# Varying an antibody Fv against a polyketide cyclase/dehydrase

An arginine projected from a helix of the target, a polyketide cyclase/dehydrase, beside a surface rich in alanine, valine and isoleucine. The starting Fv lay across this helix and the neighbouring loops. All structures and binding effects here were computed rather than measured, so they may be mistaken.

Target: MFENRTAAGNVDRDGRASVVREGATLAVGRDVDASPERTARALRDTRRWPDWSPSVSGVESTDRYVEAGTTGRVRVAGARVPFRVTAATRLRWDWEVARIPATGHRVDRYSGDPDRCRAVIEVPLIAAAYVPVCRRALDRFAALVEGE

Starting Fv: VH: EVQLLESGGGLVQPGGSLRLSCAASGFTLDDDVMSWVRQAPGKGLEWVSSINEIVGLIYYADSVKGRFTISRDNSKNTLYLQMNSLRAEDTAVYYCARIKPEFEFFFFGSIVWGQGTTVTVSS VL: QAVLTQPASLSASPGASASLTCTLRSGFKVRYYHIYWYQQKPGSPPQYLLRYFSDSLKQQGSGVPSRFSGSKDASANAGILLISGLQSEDEADYYCMIIYGIILVFGGGTKLTVL

This is the structural model for those sequences.
Amino acid sequence: MFENRTAAGNVDRDGRASVVREGATLAVGRDVDASPERTARALRDTRRWPDWSPSVSGVESTDRYVEAGTTGRVRVAGARVPFRVTAATRLRWDWEVARIPATGHRVDRYSGDPDRCRAVIEVPLIAAAYVPVCRRALDRFAALVEGE
Amino acid sequence: EVQLLESGGGLVQPGGSLRLSCAASGFTLDDDVMSWVRQAPGKGLEWVSSINEIVGLIYYADSVKGRFTISRDNSKNTLYLQMNSLRAEDTAVYYCARIKPEFEFFFFGSIVWGQGTTVTVSS
Amino acid sequence: QAVLTQPASLSASPGASASLTCTLRSGFKVRYYHIYWYQQKPGSPPQYLLRYFSDSLKQQGSGVPSRFSGSKDASANAGILLISGLQSEDEADYYCMIIYGIILVFGGGTKLTVL
């Protein structure tokens, strides 16, 4: 839960997502020129996942917008892999893919700036090799949200 | 075609230094994970060091900590291993390796290996 | 204690099958890892054989015969390389590997002898 968390200070270099270590996770983040609410809704929109995620080429989901307990399948590397959303709030959600805890997802607010936020994918350190994929995903995601 | 080419190996006395290079072609070093792995004569594969500079992660095997330094120069598309205070047990073929980012499931990627460069530490 | 443990040697007859194990240390659960397998013949660098996570997430190396396959034994916390229809050219050292964060973790290798 990030209710008291404000997105501090780090400017995305070269218009690309950046990475900050948060204890046992790596937070891959990208500033988005949109409200936190609109950005979080886009992040939960399963129909858009294939448009911005390099890993996902198709989605079947019980819910269009992710909620706790949403299930489905993602097409990854030509395979249909089951997923389950394990937690969801308005600004964050977590999931399991192939019954393994996977990335976290959240949106951080900027204090005093309701028209800008930071989209974050949380990567466990044991999965640090996946960070470049997450950076590309967030760059595409920001472009998609900002172009609405 | 993706390729990695190591160089800089040779014969060196104990206590000496060498710098290995790994030139990348067919892709740009960016925020990929790069590694050094070695194999002593008649022995198995031993991981030496890994770097992901964009996330600030650099790790070394205990056997080389304080003596070896991994680095890269993105302008030359080249990975380096600076080896100081060399010992006889550092004698090995040294390979560089790249974890290629993929759409595949978490905690993995394709591994691209170089051809290796030989370091001999002997009096 | 080693993270990945492989038996040092294994012998099998031509035409038989060999089952090479790669056991993860307590604290590493095999279900979380892709298990990479490499073959090395004398005088040559290691060559990639295959990677196994699950039957739906696996990869055969380019040109690697289908008689090489991967699996897992969850009760033994182990990855398995199965070589069926053994041929004399399969005599080699075999290494398993996992990726842990940005670290490549190798097993000690198994020398397979085809008698």

HC and LC mark the antibody's heavy and light chains, and numbering is sequential along each chain. Each trial was compared with the parent, the best design up to that point.

## 1. LC Gly101→Ser

With LC Gly101→Ser, the complex was predicted to form far more readily. This CDR-L3 glycine had made a main-chain hydrogen bond with target Ile126. Serine kept it, rested against Ile126 and added a hydrogen bond to the backbone of target Leu125. HC Leu57 also reached target Leu125, and LC Ile102 met target Ala128. A small hydroxyl-bearing side chain probably suited this exposed backbone. The variant became the parent.

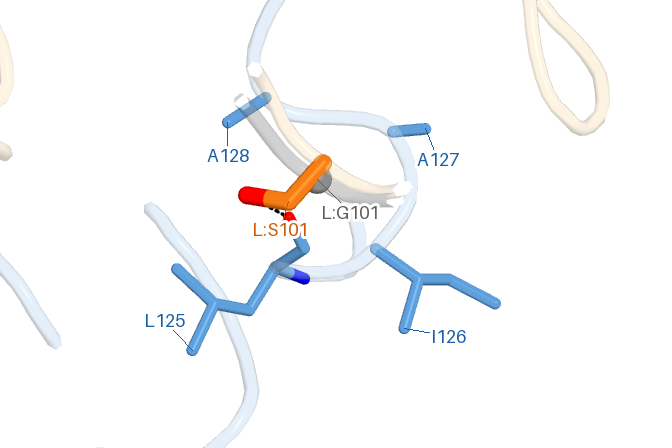
LC Gly101→Ser beside target Leu125 to Ala128, with the old residue gray, the new one orange and the target blue. The close-ups each come from a single predicted structure, whose polar contacts are dashed; only those that persist from model to model count as bonds in the text.

## 2. HC Pro101→Ile + HC Glu104→Val

In the HC Pro101→Ile + HC Glu104→Val variant, the modelled interaction was weakened. Within CDR-H3, isoleucine kept proline's contacts with target Ala129 and Tyr130 but missed Val133. Valine touched only target Tyr130, giving up glutamate's hydrogen bonds to Trp95 and Thr103. The salt bridge from HC Asp31 to target Arg135 also broke. Neither mutation could be blamed individually, and the parent stayed.

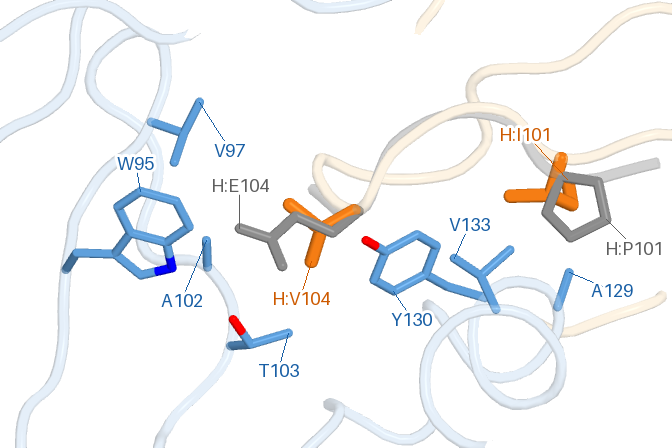
HC Pro101→Ile + HC Glu104→Val with target Trp95, Thr103, Tyr130 and Val133.

## 3. LC Lys29→Asn

The binding prediction for LC Lys29→Asn was essentially no change. Neither side chain made lasting contact from this CDR-L1 position. The pose moved, bringing the HC against the target's N-terminal segment while loosening some CDR-H3 contacts. These changes may have cancelled out, and the mutation was not kept.

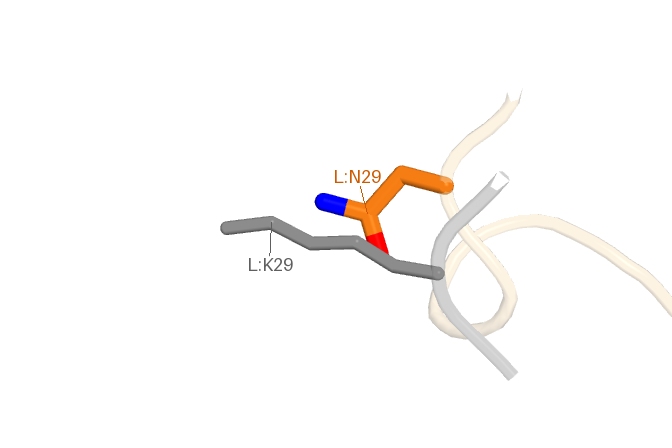
LC Lys29→Asn, with no target residue near enough to draw.

## 4. HC Ile54→Thr + HC Val55→Leu

HC Ile54→Thr + HC Val55→Leu was predicted to disfavor complex formation. In CDR-H2, the smaller, more polar threonine stayed against target Arg135 but lost Val19. Valine had nestled among target Val19, Leu26 and Val131, whereas leucine lay along Ala128, Val131 and Pro132. The Fv shifted, and HC Asp31 exchanged target Arg135 for Arg136. The original pair probably fitted this hydrophobic patch better, and it was retained.

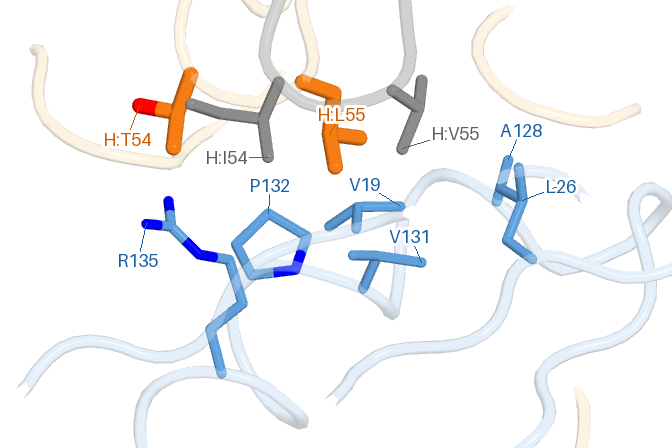
HC Ile54→Thr + HC Val55→Leu with target Val19, Leu26, Val131 and Arg135.

## 5. LC Ser101→Ala

What LC Ser101→Ala did, basically, was reduce predicted binding. Alanine preserved the main-chain bond to target Ile126 but lost the packing there and the hydrogen bond to Leu125. Since alanine is serine without its hydroxyl, that group likely accounted for much of serine's advantage. Serine stayed.

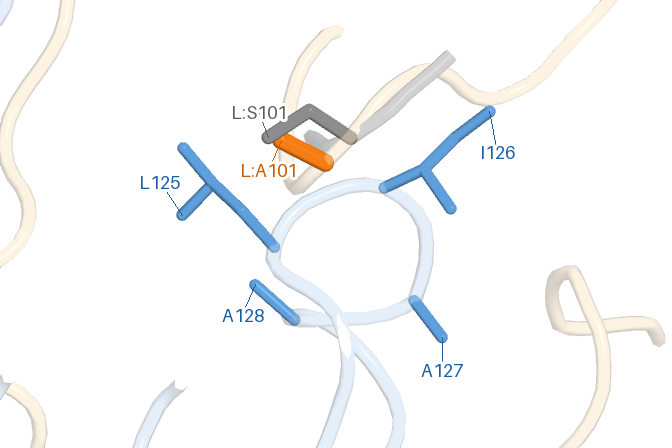
LC Ser101→Ala beside target Leu125 to Ala128.

## 6. HC Pro101→Met + HC Glu104→Ala

With HC Pro101→Met + HC Glu104→Ala, the complex was expected to form about as readily. Methionine contacted target Ala129 and Tyr130, and alanine only Tyr130. Glutamate's hydrogen bonds vanished again, suggesting they were dispensable. Unlike in trial 2, the bridge to target Arg135 survived; perhaps the loop accommodated these residues more easily than β-branched ones. The parent was unchanged.

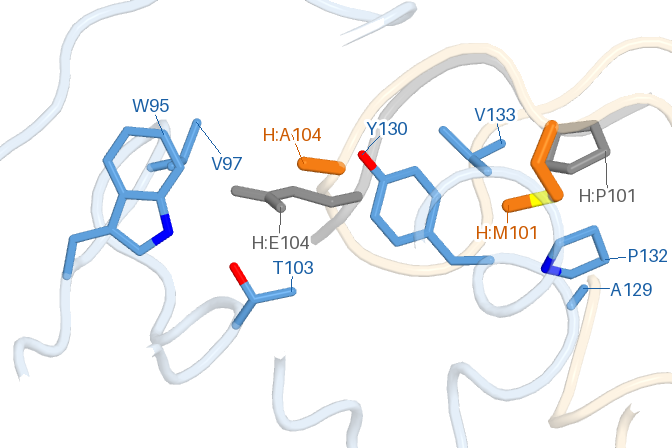
HC Pro101→Met + HC Glu104→Ala with target Trp95, Thr103, Ala129 and Tyr130.

## 7. LC Ser101→Phe + LC Ile102→Leu

In the LC Ser101→Phe + LC Ile102→Leu variant, the predicted interaction was greatly weakened. The parent's serine had bonded to the target backbone, with its isoleucine against target Ala128 and Ala129. The variant could not be placed reliably, leaving its contacts unknown. A phenyl ring may have been too bulky for so close an approach, though leucine could have contributed. Both were dropped.

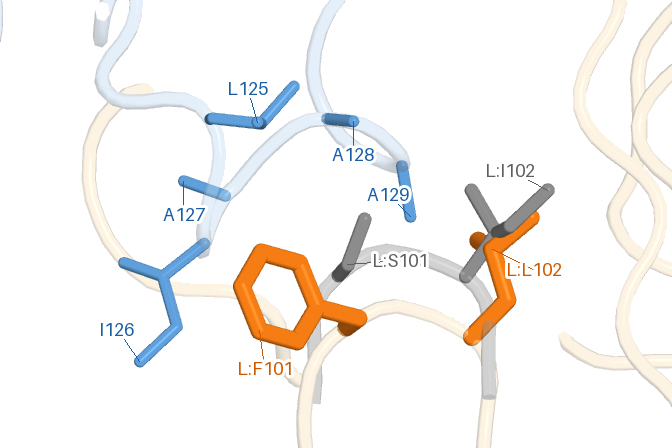
LC Ser101→Phe + LC Ile102→Leu beside target Leu125 to Ala129.

## 8. HC Phe105→Arg

The computed verdict on HC Phe105→Arg was no appreciable change. This CDR-H3 ring had covered target Val97 and Ala98. Arginine still reached Val97, presumably using its aliphatic stem, so an aromatic ring seemed unnecessary. The parent kept phenylalanine.

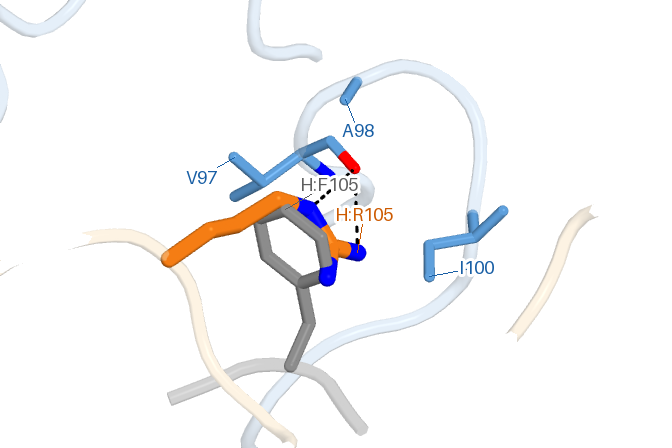
HC Phe105→Arg near target Val97, Ala98 and Ile100, with the old binder superposed on the new pose.

## 9. HC Asp31→Val

HC Asp31→Val disfavored complex formation in the model. The CDR-H1 aspartate had leaned on target Pro132 and paired with Arg135, whereas uncharged valine merely grazed Pro132 and Arg136. The Fv moved, and LC Ser101 lost its bond to target Leu125. The salt bridge thus appeared to help orient the whole Fv. Aspartate was retained.

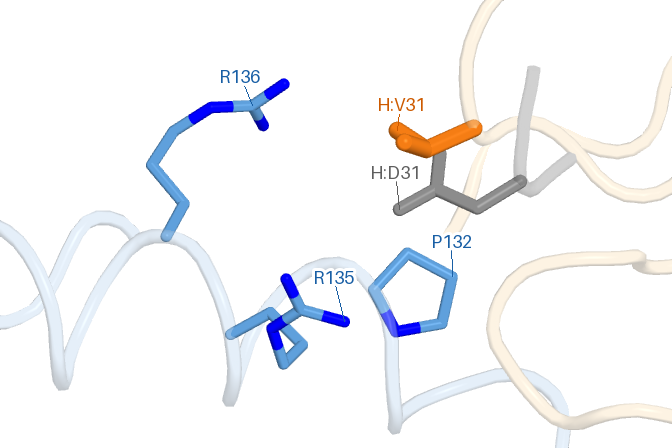
HC Asp31→Val with target Pro132, Arg135 and Arg136.

## 10. HC Asn52→Leu + LC Tyr33→Phe

What HC Asn52→Leu + LC Tyr33→Phe did was boost predicted binding. The CDR-H2 asparagine had only brushed target Pro132, while leucine settled against it, a sensible nonpolar partner for a proline ring. Neither aromatic residue at LC position 33, in CDR-L1, engaged the target consistently. The contacts pointed to leucine, although this trial alone could not separate the mutations. Both entered the parent.

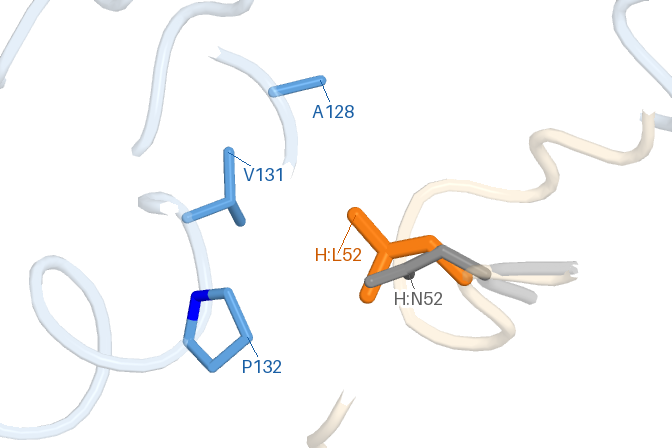
HC Asn52→Leu with target Ala128, Val131 and Pro132.

## 11. HC Leu52→Asn

After HC Leu52→Asn, the complex was predicted to form less readily. Contact with target Pro132 became marginal again, and new LC contacts with target Ile100 and Val81 did not compensate. Because LC Phe33 remained, this reversal isolated leucine's contribution. Leucine stayed.

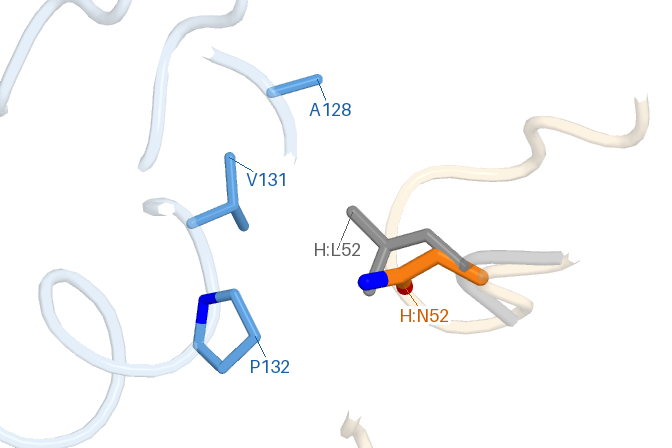
HC Leu52→Asn with target Ala128, Val131 and Pro132.

## 12. HC Leu57→Asp + LC Ile102→Met

In the HC Leu57→Asp + LC Ile102→Met variant, the computed interaction was weakened. The CDR-H2 leucine had rested on target Phe2, but aspartate found no stable partner. Methionine only skimmed target Ala128, where isoleucine had covered both Ala128 and Ala129. Either loss of nonpolar contact could explain the decline, and neither mutation was kept.

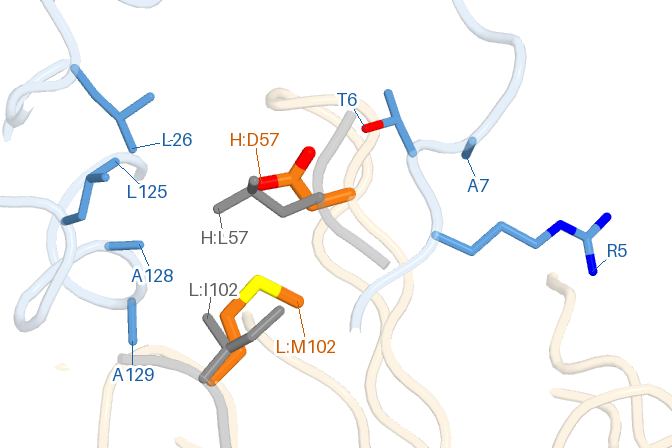
HC Leu57→Asp + LC Ile102→Met with target Arg5, Leu26, Leu125, Ala128 and Ala129.

## 13. HC Ile58→Val + LC Ile102→Glu

The binding prediction for HC Ile58→Val + LC Ile102→Glu was a large loss. Both residues at HC position 58, in CDR-H2, scarcely reached the target's N-terminal segment. Glutamate remained against target Ala128 and Ala129 and even hydrogen-bonded to their backbone. However, the Fv repositioned, losing the bridge to target Arg135 and contacts with Leu26 and Val133. Partly burying a charge may have cost more than the new bonds returned, but glutamate was not tested alone. The parent stood.

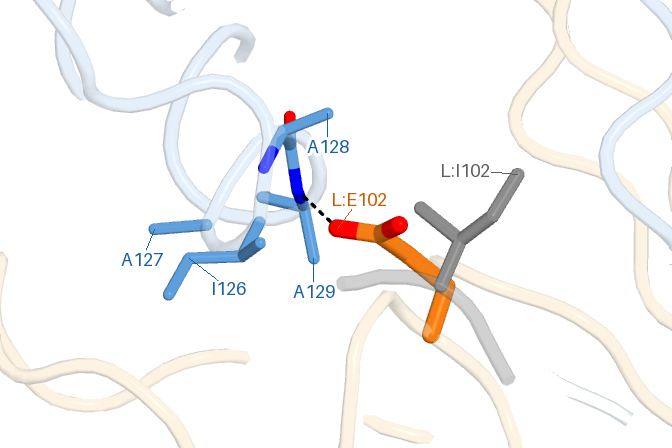
LC Ile102→Glu beside target Ile126 to Ala129.

## 14. HC Glu104→Tyr + HC Phe105→Leu

HC Glu104→Tyr + HC Phe105→Leu left predicted complex formation about unaffected. Both new side chains contacted target Val97, while the hydrogen bonds to Trp95 and Thr103 and contacts including Ala98 and Ile100 disappeared. Fresh packing elsewhere, against target Val81, Ala127 and Ala128, may have balanced this. The pair was not carried forward.

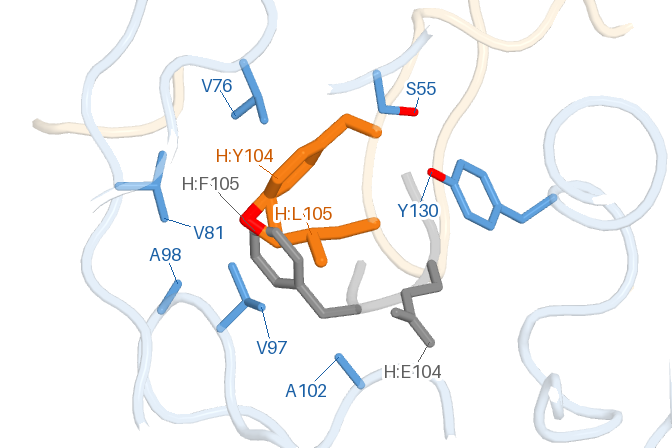
HC Glu104→Tyr + HC Phe105→Leu near target Val97, Ala98, Ala102 and Tyr130, with the old binder superposed on the new pose.

## What this target wants

The best design came from trial 10 and carried HC Asn52→Leu + LC Tyr33→Phe + LC Gly101→Ser. It ranked far above the start in the predictions, with moderate confidence in its modelled interface.

Final Fv: VH: EVQLLESGGGLVQPGGSLRLSCAASGFTLDDDVMSWVRQAPGKGLEWVSSILEIVGLIYYADSVKGRFTISRDNSKNTLYLQMNSLRAEDTAVYYCARIKPEFEFFFFGSIVWGQGTTVTVSS VL: QAVLTQPASLSASPGASASLTCTLRSGFKVRYFHIYWYQQKPGSPPQYLLRYFSDSLKQQGSGVPSRFSGSKDASANAGILLISGLQSEDEADYYCMIIYSIILVFGGGTKLTVL

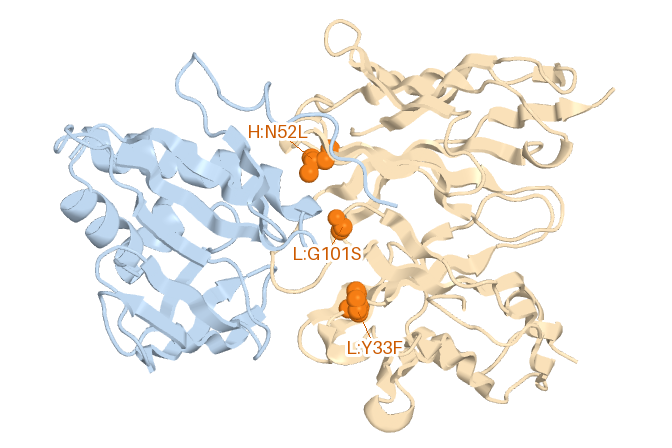
The final complex, with the target pale blue, the binder pale orange and side chains differing from the start as orange spheres.

The predictions favored a close fit along the target from Leu125 to Arg135. At one end, that meant a small hydrogen-bonding serine at LC 101 and a nonpolar isoleucine at LC 102. At the other, it meant leucine at HC 52 against target Pro132 and aspartate at HC 31 paired with target Arg135. Every variant seen to lose that bridge ranked lower. Hydrophobic residues at HC 54, 55 and 57 also seemed preferred, although, as with LC 102, the evidence came from paired mutations.

HC 104, HC 105 and LC 29 were more forgiving. The predictions argued against removing the hydroxyl at LC 101 and, less certainly, against bulk there, negative charge at LC 102 or HC 57, and β-branched residues together at HC 101 and 104.